Interviewer: The target is a four helix bundle protein from an unclassified member of the Verrucomicrobiota.

Its sequence is: MREDAPVYGALEKTDSTSNAQRSTPNAQQASRPRFDLEDQLLEFSARIVRFVDALPNTRAANHLTGQLLRCGTSPYGNHGEVEAAESRKDFVHKLKICLKELKETRRWLRLACRSSIVSAPKTAAILNETEELIRIFFSSIRTADKNAR

The starting design, a 94-residue minibinder, is: GDDDDGGPNSPTARRNARIIAKLRRIIRALYAVYRAIMAALDRARRRVRRRSGGGSPRARRLLARIDRAIRRAFPLYIITKIFIKFIILQLRNQ

The predicted pose of the binder on its target:
Amino acid sequence: MREDAPVYGALEKTDSTSNAQRSTPNAQQASRPRFDLEDQLLEFSARIVRFVDALPNTRAANHLTGQLLRCGTSPYGNHGEVEAAESRKDFVHKLKICLKELKETRRWLRLACRSSIVSAPKTAAILNETEELIRIFFSSIRTADKNAR
Amino acid sequence: GDDDDGGPNSPTARRNARIIAKLRRIIRALYAVYRAIMAALDRARRRVRRRSGGGSPRARRLLARIDRAIRRAFPLYIITKIFIKFIILQLRNQ
Repeated sequence: MREDAPVYGALEKTDSTSNAQRSTPNAQQASRPRFDLEDQLLEFSARIVRFVDALPNTRAANHLTGQLLRCGTSPYGNHGEVEAAESRKDFVHKLKICLKELKETRRWLRLACRSSIVSAPKTAAILNETEELIRIFFSSIRTADKNAR
Repeated sequence: GDDDDGGPNSPTARRNARIIAKLRRIIRALYAVYRAIMAALDRARRRVRRRSGGGSPRARRLLARIDRAIRRAFPLYIITKIFIKFIILQLRNQ
């Protein structure tokens, strides 16, 4: 008697070596966050998408949605260009673009909160993460600029 | 900069390639150290919570220190990595 085998096609041994898993409590898995900057920018972009998906369908919220989707996901989209930079000057320039987009993202998030389109508790986490990313890019640019002489 | 002609097989280019290879290994080691530190901090946090339930003033102070270290570990890792990448780019353009 033959046992049922799964339908052919989608059976890969995924390693689950994805760098995003950290939610499981206890033991070995919960204690090892696996973020690199690319992973954090991907997760940040995903949080921006979820944030705007929760906005109401009003003229004001739709405007914020468009702005946040553009500027909030741009640092992830530009990350490959940072990694592919071929000169010191180009590297710093691309970091500055990411920083500019993050500062704009902060402004739109603050507006969403101040206009009461989204409550402060629902905005706090993404705003704090935006601030952390701003600090990372700002510090990296400063370090590169001081060593450019 | 060097007086060397800078060709792809010049002595300067080969020296820079060796240095770049070392710097890439350092980036990998930096990531491994970061991962080890994060795991150790998480274990320490769980231990403090188990021992005291986290309620004593001493336990609260310890948890706050651990949480602060966790928050700071990622930026330090990333900024350091970006700086090493910057150095690699500088060497590739010599």

What is the site like?

Designer: It combines helical surface, including target residues L37, F91, L95 and I136, with loops at R32 to D36 and A85 to S87. All structures and binding outcomes here are computed predictions rather than measurements.

Interviewer: Consider F74V, in the binder's second helix. Does it raise, lower or preserve binding?

Designer: It lowers predicted binding. Valine replaces an aromatic ring with a small branched group, but neither this design nor the start can be placed reliably on the target, so contacts offer no explanation.

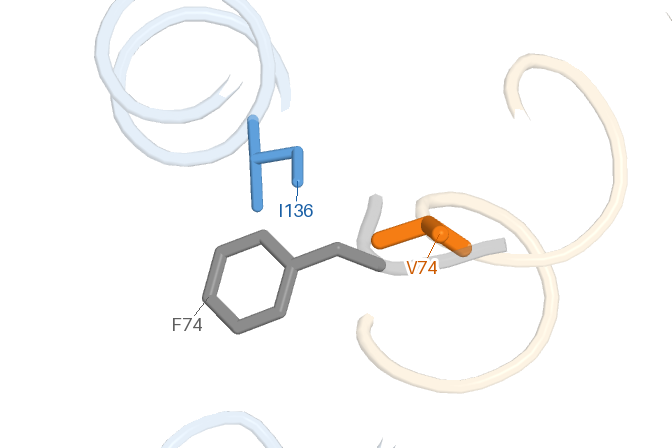
F74V near target I136, with the old binder overlaid on the new pose, the old side chain gray, the new one orange and target residues blue. These views use one predicted model apiece and draw its polar contacts as dashes; a bond that most other predictions lack is treated as absent in the text.

Interviewer: Is Y31S with F83Q an upgrade over the start?

Designer: No, it's a predicted downgrade. Each binder helix trades an aromatic side chain for a smaller polar one. The pose is uncertain, and the two effects can't be separated.

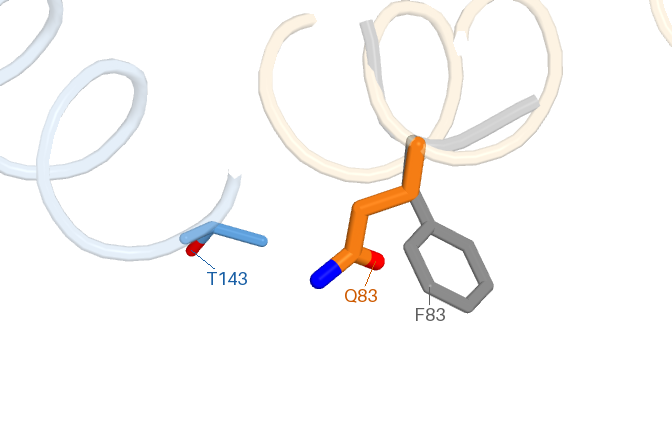
F83Q near target T143, with the old binder overlaid on the new pose.

Interviewer: Would F74L make the design bind any differently?

Designer: Yes, more weakly in the prediction. Leucine is still hydrophobic, which suggests that greasiness alone isn't enough here, though there is no dependable pose to check.

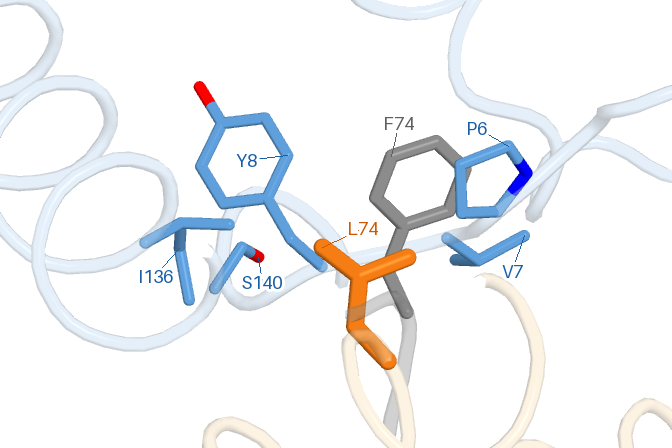
F74L with target V7, Y8 and I136, the old binder overlaid on the new pose.

Interviewer: Rank I78F against the start. Which binds more strongly?

Designer: The start is predicted to. A ring may be too bulky at this second-helix position, but the placement is too uncertain to say.

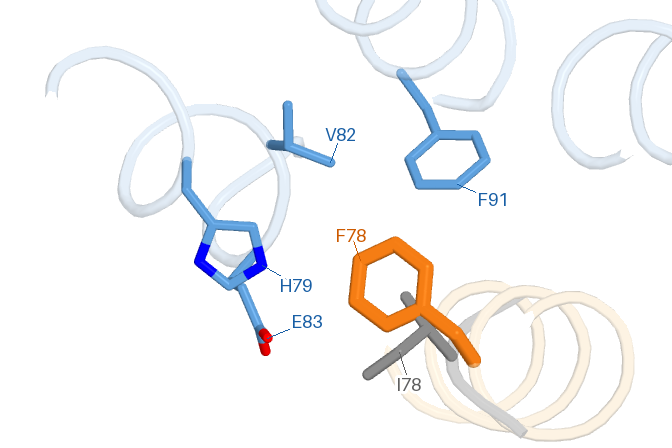
I78F with target V82, E83 and F91, the old binder overlaid on the new pose.

Interviewer: Any binding benefit from F74Q with Q90W?

Designer: None, the pair is a predicted liability. The second helix loses a ring at 74 and gains one near its end. No trustworthy contacts explain the result, and the start remains the current lead.

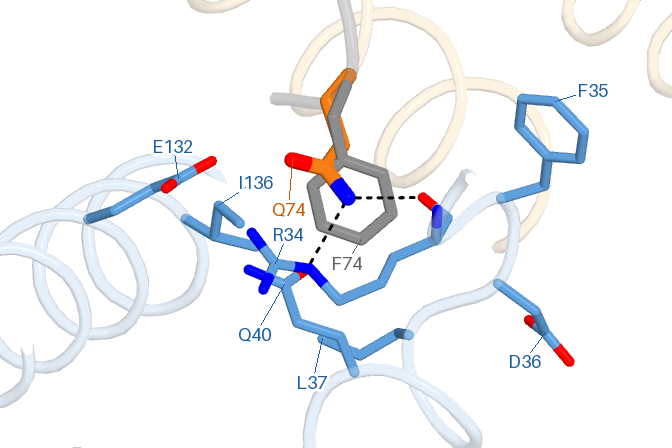
F74Q with target D36, L37, Q40 and I136.

Interviewer: Consider I82F. Does it raise, lower or preserve binding?

Designer: It raises predicted binding, and this design becomes the current lead. There is now a well-defined pose, with F82 on the second helix nestled against target L37, V82, F91, L95 and S140. The larger ring plausibly fills this mostly hydrophobic patch better than isoleucine.

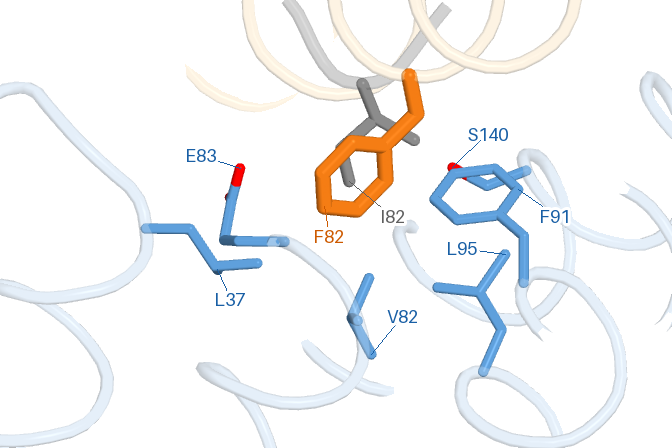
I82F with target L37, V82, F91, L95 and S140.

Interviewer: Is R71F with F74N an upgrade over the current lead?

Designer: No, it's a large predicted downgrade. In the lead, binder R71 rests against target V7, and binder F74 against target D36, L37, Q40 and I136. With both replaced, the pose becomes uncertain. Losing the F74 ring is a plausible cause, but R71F may contribute.

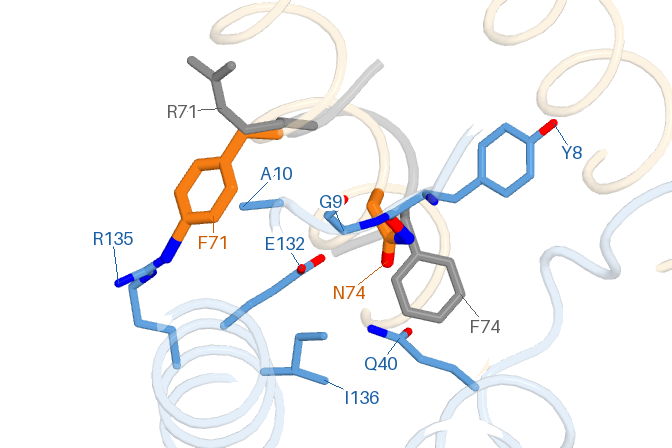
F74N and R71F with target Y8, Q40, E132 and I136.

Interviewer: Would F86M change how the design binds?

Designer: Yes, it is expected to bind far more weakly. Binder F86, a helical turn beyond F82, lies against target R88, A144, N147 and A148. The methionine design has no settled placement, perhaps because a flexible chain can't supply the ring's broad, rigid face.

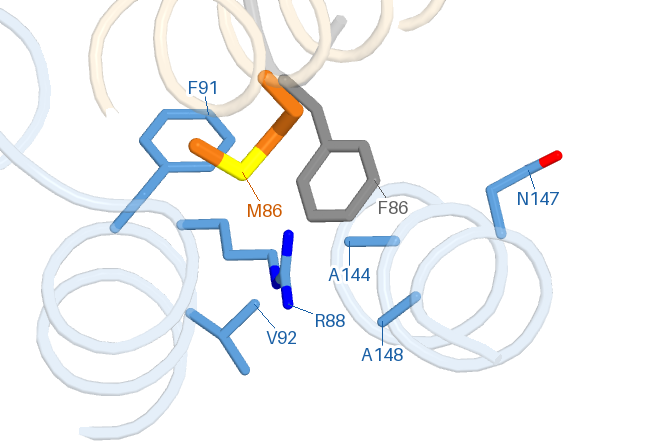
F86M overlaid on the earlier design's pose, with target R88, A144, N147 and A148.

Interviewer: Rank F74T against the current lead. Which binds more strongly?

Designer: The lead, by a wide predicted margin. Here position 74 changes alone, and the pose again becomes unreliable. Threonine is probably too small and polar to span target L37 and I136 as the ring does.

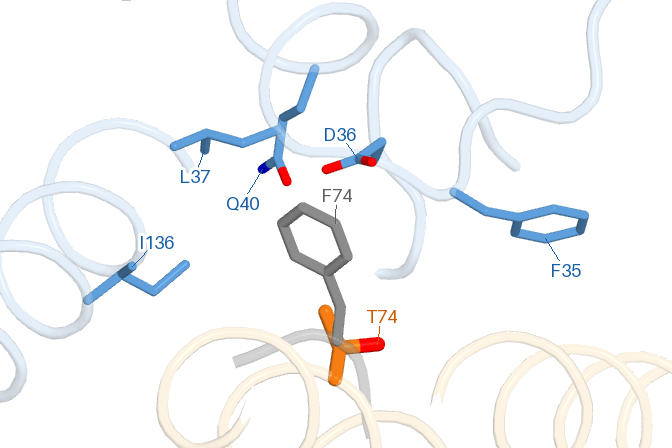
F74T overlaid on the earlier design's pose, with target D36, L37, Q40 and I136.

Interviewer: Any binding benefit from K85R?

Designer: None, it's a predicted liability. K85, on the binder's second helix, forms a salt bridge with target E83. Arginine keeps the charge, yet leaves the placement in doubt. Its broader tip may fit less well.

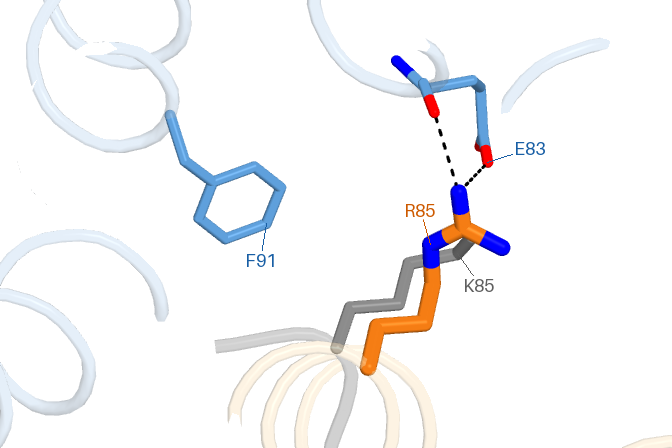
K85R with target E83 and F91.

Interviewer: Consider Q90D. Does binding rise, fall or hold?

Designer: Predicted binding rises greatly, and the edit joins I82F in the current lead. Binder Q90 only grazes target R88 and N147, whereas aspartate sits against R88 and forms a salt bridge, a likely reason for the gain.

Nearby, binder K85 gains contact with target F91, and binder F86 exchanges target N147 for V92 and S140. Binder K81 loses its salt bridge to target E83.

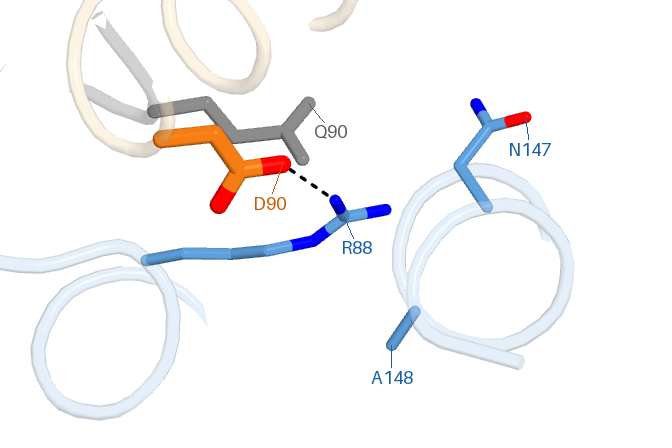
Q90D with target R88, N147 and A148.

Interviewer: Is I70R with F82I an upgrade?

Designer: No, it's a steep predicted downgrade. Binder I70 has no consistent partner, and arginine there gains a salt bridge to target D15. But isoleucine at 82 keeps only target F91 and S140, losing L37 and L95.

The pose also shifts: binder F74 leaves target L37, binder Y77 loses its hydrogen bond to target D36, and binder D67 approaches the similarly charged target E12. Given the earlier I82F result, removing that ring probably contributes.

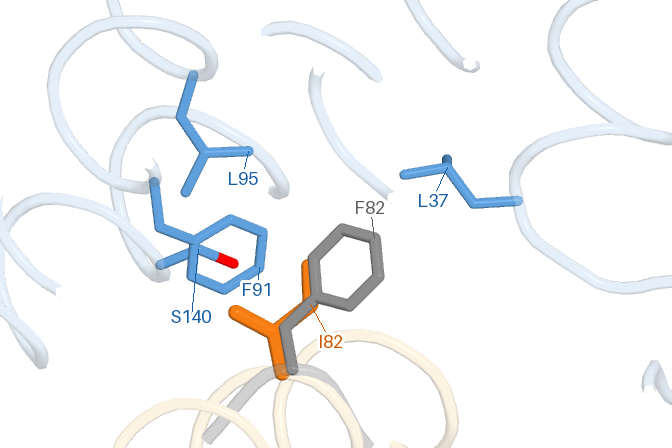
F82I with target L37, F91, L95 and S140, the old binder overlaid on the new pose.

Interviewer: Would R45E with I79V make any difference to binding?

Designer: Yes, predicted binding is stronger, and both edits pass into the current lead. On the first helix, R45 merely brushes target L11, while glutamate forms a salt bridge with target R32. On the second, valine at 79 keeps contact with target S139 but gives up I136.

The binder repositions, bringing its L89 against target A85. The new charge pair is an appealing explanation, but neither edit appears alone, so neither can take the credit.

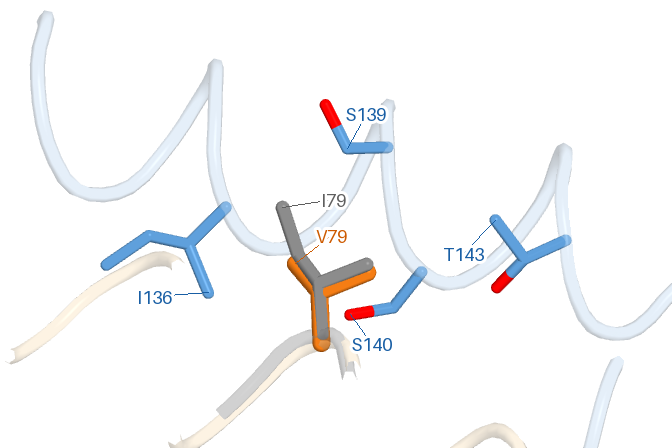
I79V with target I136, S139, S140 and T143.

Interviewer: Rank Y31N with F74M against the current lead. Which is stronger?

Designer: The lead is predicted to bind far more strongly. Binder Y31 leans on target D36, while asparagine finds no lasting contact. Methionine at 74 keeps target P33 and Q40 but loses D36, L37 and I136.

As the pose moves, binder Y77 and K81 lose their hydrogen bond and salt bridge to target D36, and binder L89 leaves target A85. Either ring, or both, may help hold that network in place.

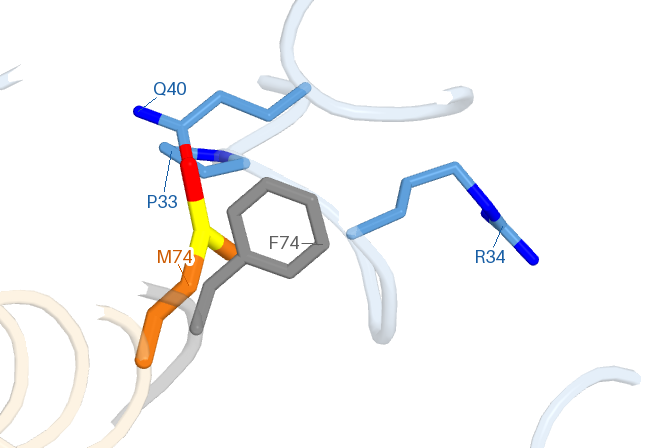
F74M with target P33, R34 and Q40, the old binder overlaid on the new pose.

Interviewer: Any binding benefit from D90W?

Designer: None, it's a major predicted liability. Both side chains touch target R88, and in this lead the aspartate no longer shows a distinct salt bridge. Binder L89 loses target A85, though binder K81 gains a bridge to target E83 and binder F82 reaches target V82.

Those contacts don't readily explain so large a drop. A small negative group may simply suit the positive R88 better than a bulky neutral one.

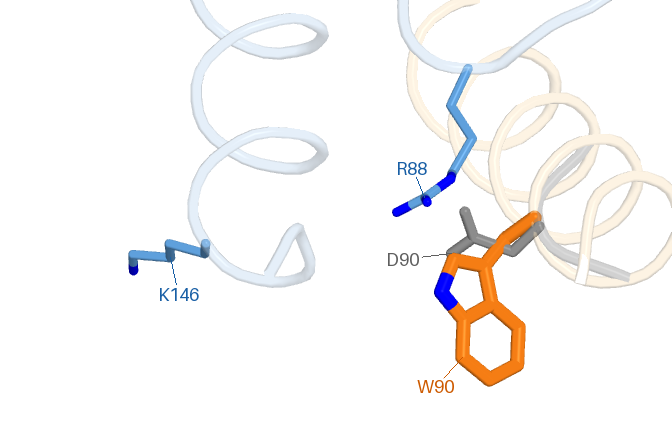
D90W with target R88 and K146.

Interviewer: Consider K81Y. Does it raise, lower or preserve binding?

Designer: It lowers predicted binding sharply. This second-helix lysine forms a salt bridge with target D36, whereas tyrosine lies against target E83 and hydrogen-bonds to it. Binder N93 gains contact with target S87, but binder F74 and Y77 both lose their hold on D36. The new contacts apparently can't make up for loosening that loop.

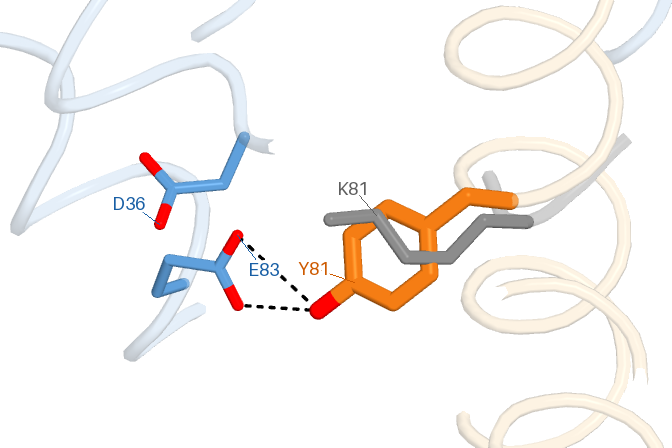
K81Y with target D36 and E83.

Interviewer: Which design ranks highest overall?

Designer: The one carrying R45E, I79V, I82F and Q90D. It is predicted to bind far better than the start, with a confidently modelled interface.

Its sequence is: GDDDDGGPNSPTARRNARIIAKLRRIIRALYAVYRAIMAALDRAERRVRRRSGGGSPRARRLLARIDRAIRRAFPLYIVTKFFIKFIILDLRNQ

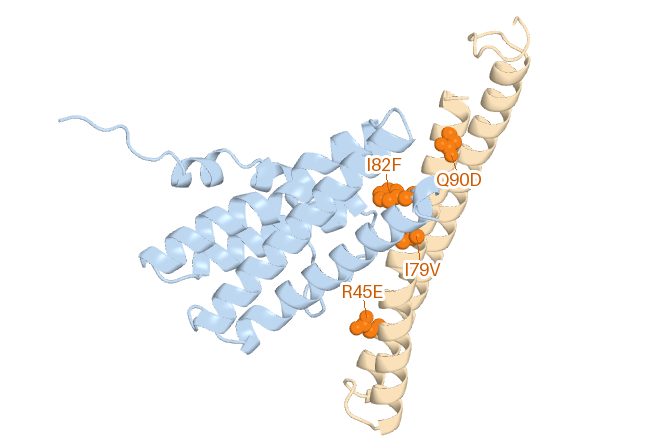
The whole final complex, with the target pale blue, the binder pale orange and side chains that differ from the start as orange spheres.

Interviewer: So what does this target want from a binder?

Designer: The predictions favor a helix presenting phenylalanines at 74, 82 and 86. F74 covers the target around P33, L37 and I136, F82 meets target L37, F91 and L95, and F86 lies against target R88, F91 and A144. Between the first two rings, binder I78 adds hydrophobic contact with target L37 and I136.

Around that core, they favor complementary polar groups. Target D36 takes a salt bridge from binder K81, a hydrogen bond from Y77 and contact from Y31. Target E83 pairs with lysine at 85, and target R88 suits aspartate at 90. The model also pairs binder E45 and D67 with target R32, and binder R92 with target E86, though their individual worth is untested.

Interviewer: And what should a design avoid?

Designer: The predictions disfavor replacing those three phenylalanines, even with the other hydrophobic side chains tried. They also disfavor adding rings indiscriminately, as at 78, 81 and 90, and treating arginine as interchangeable with lysine at 85. A new salt bridge or hydrogen bond looks worthwhile only when the aromatic core and the contacts around target D36 survive.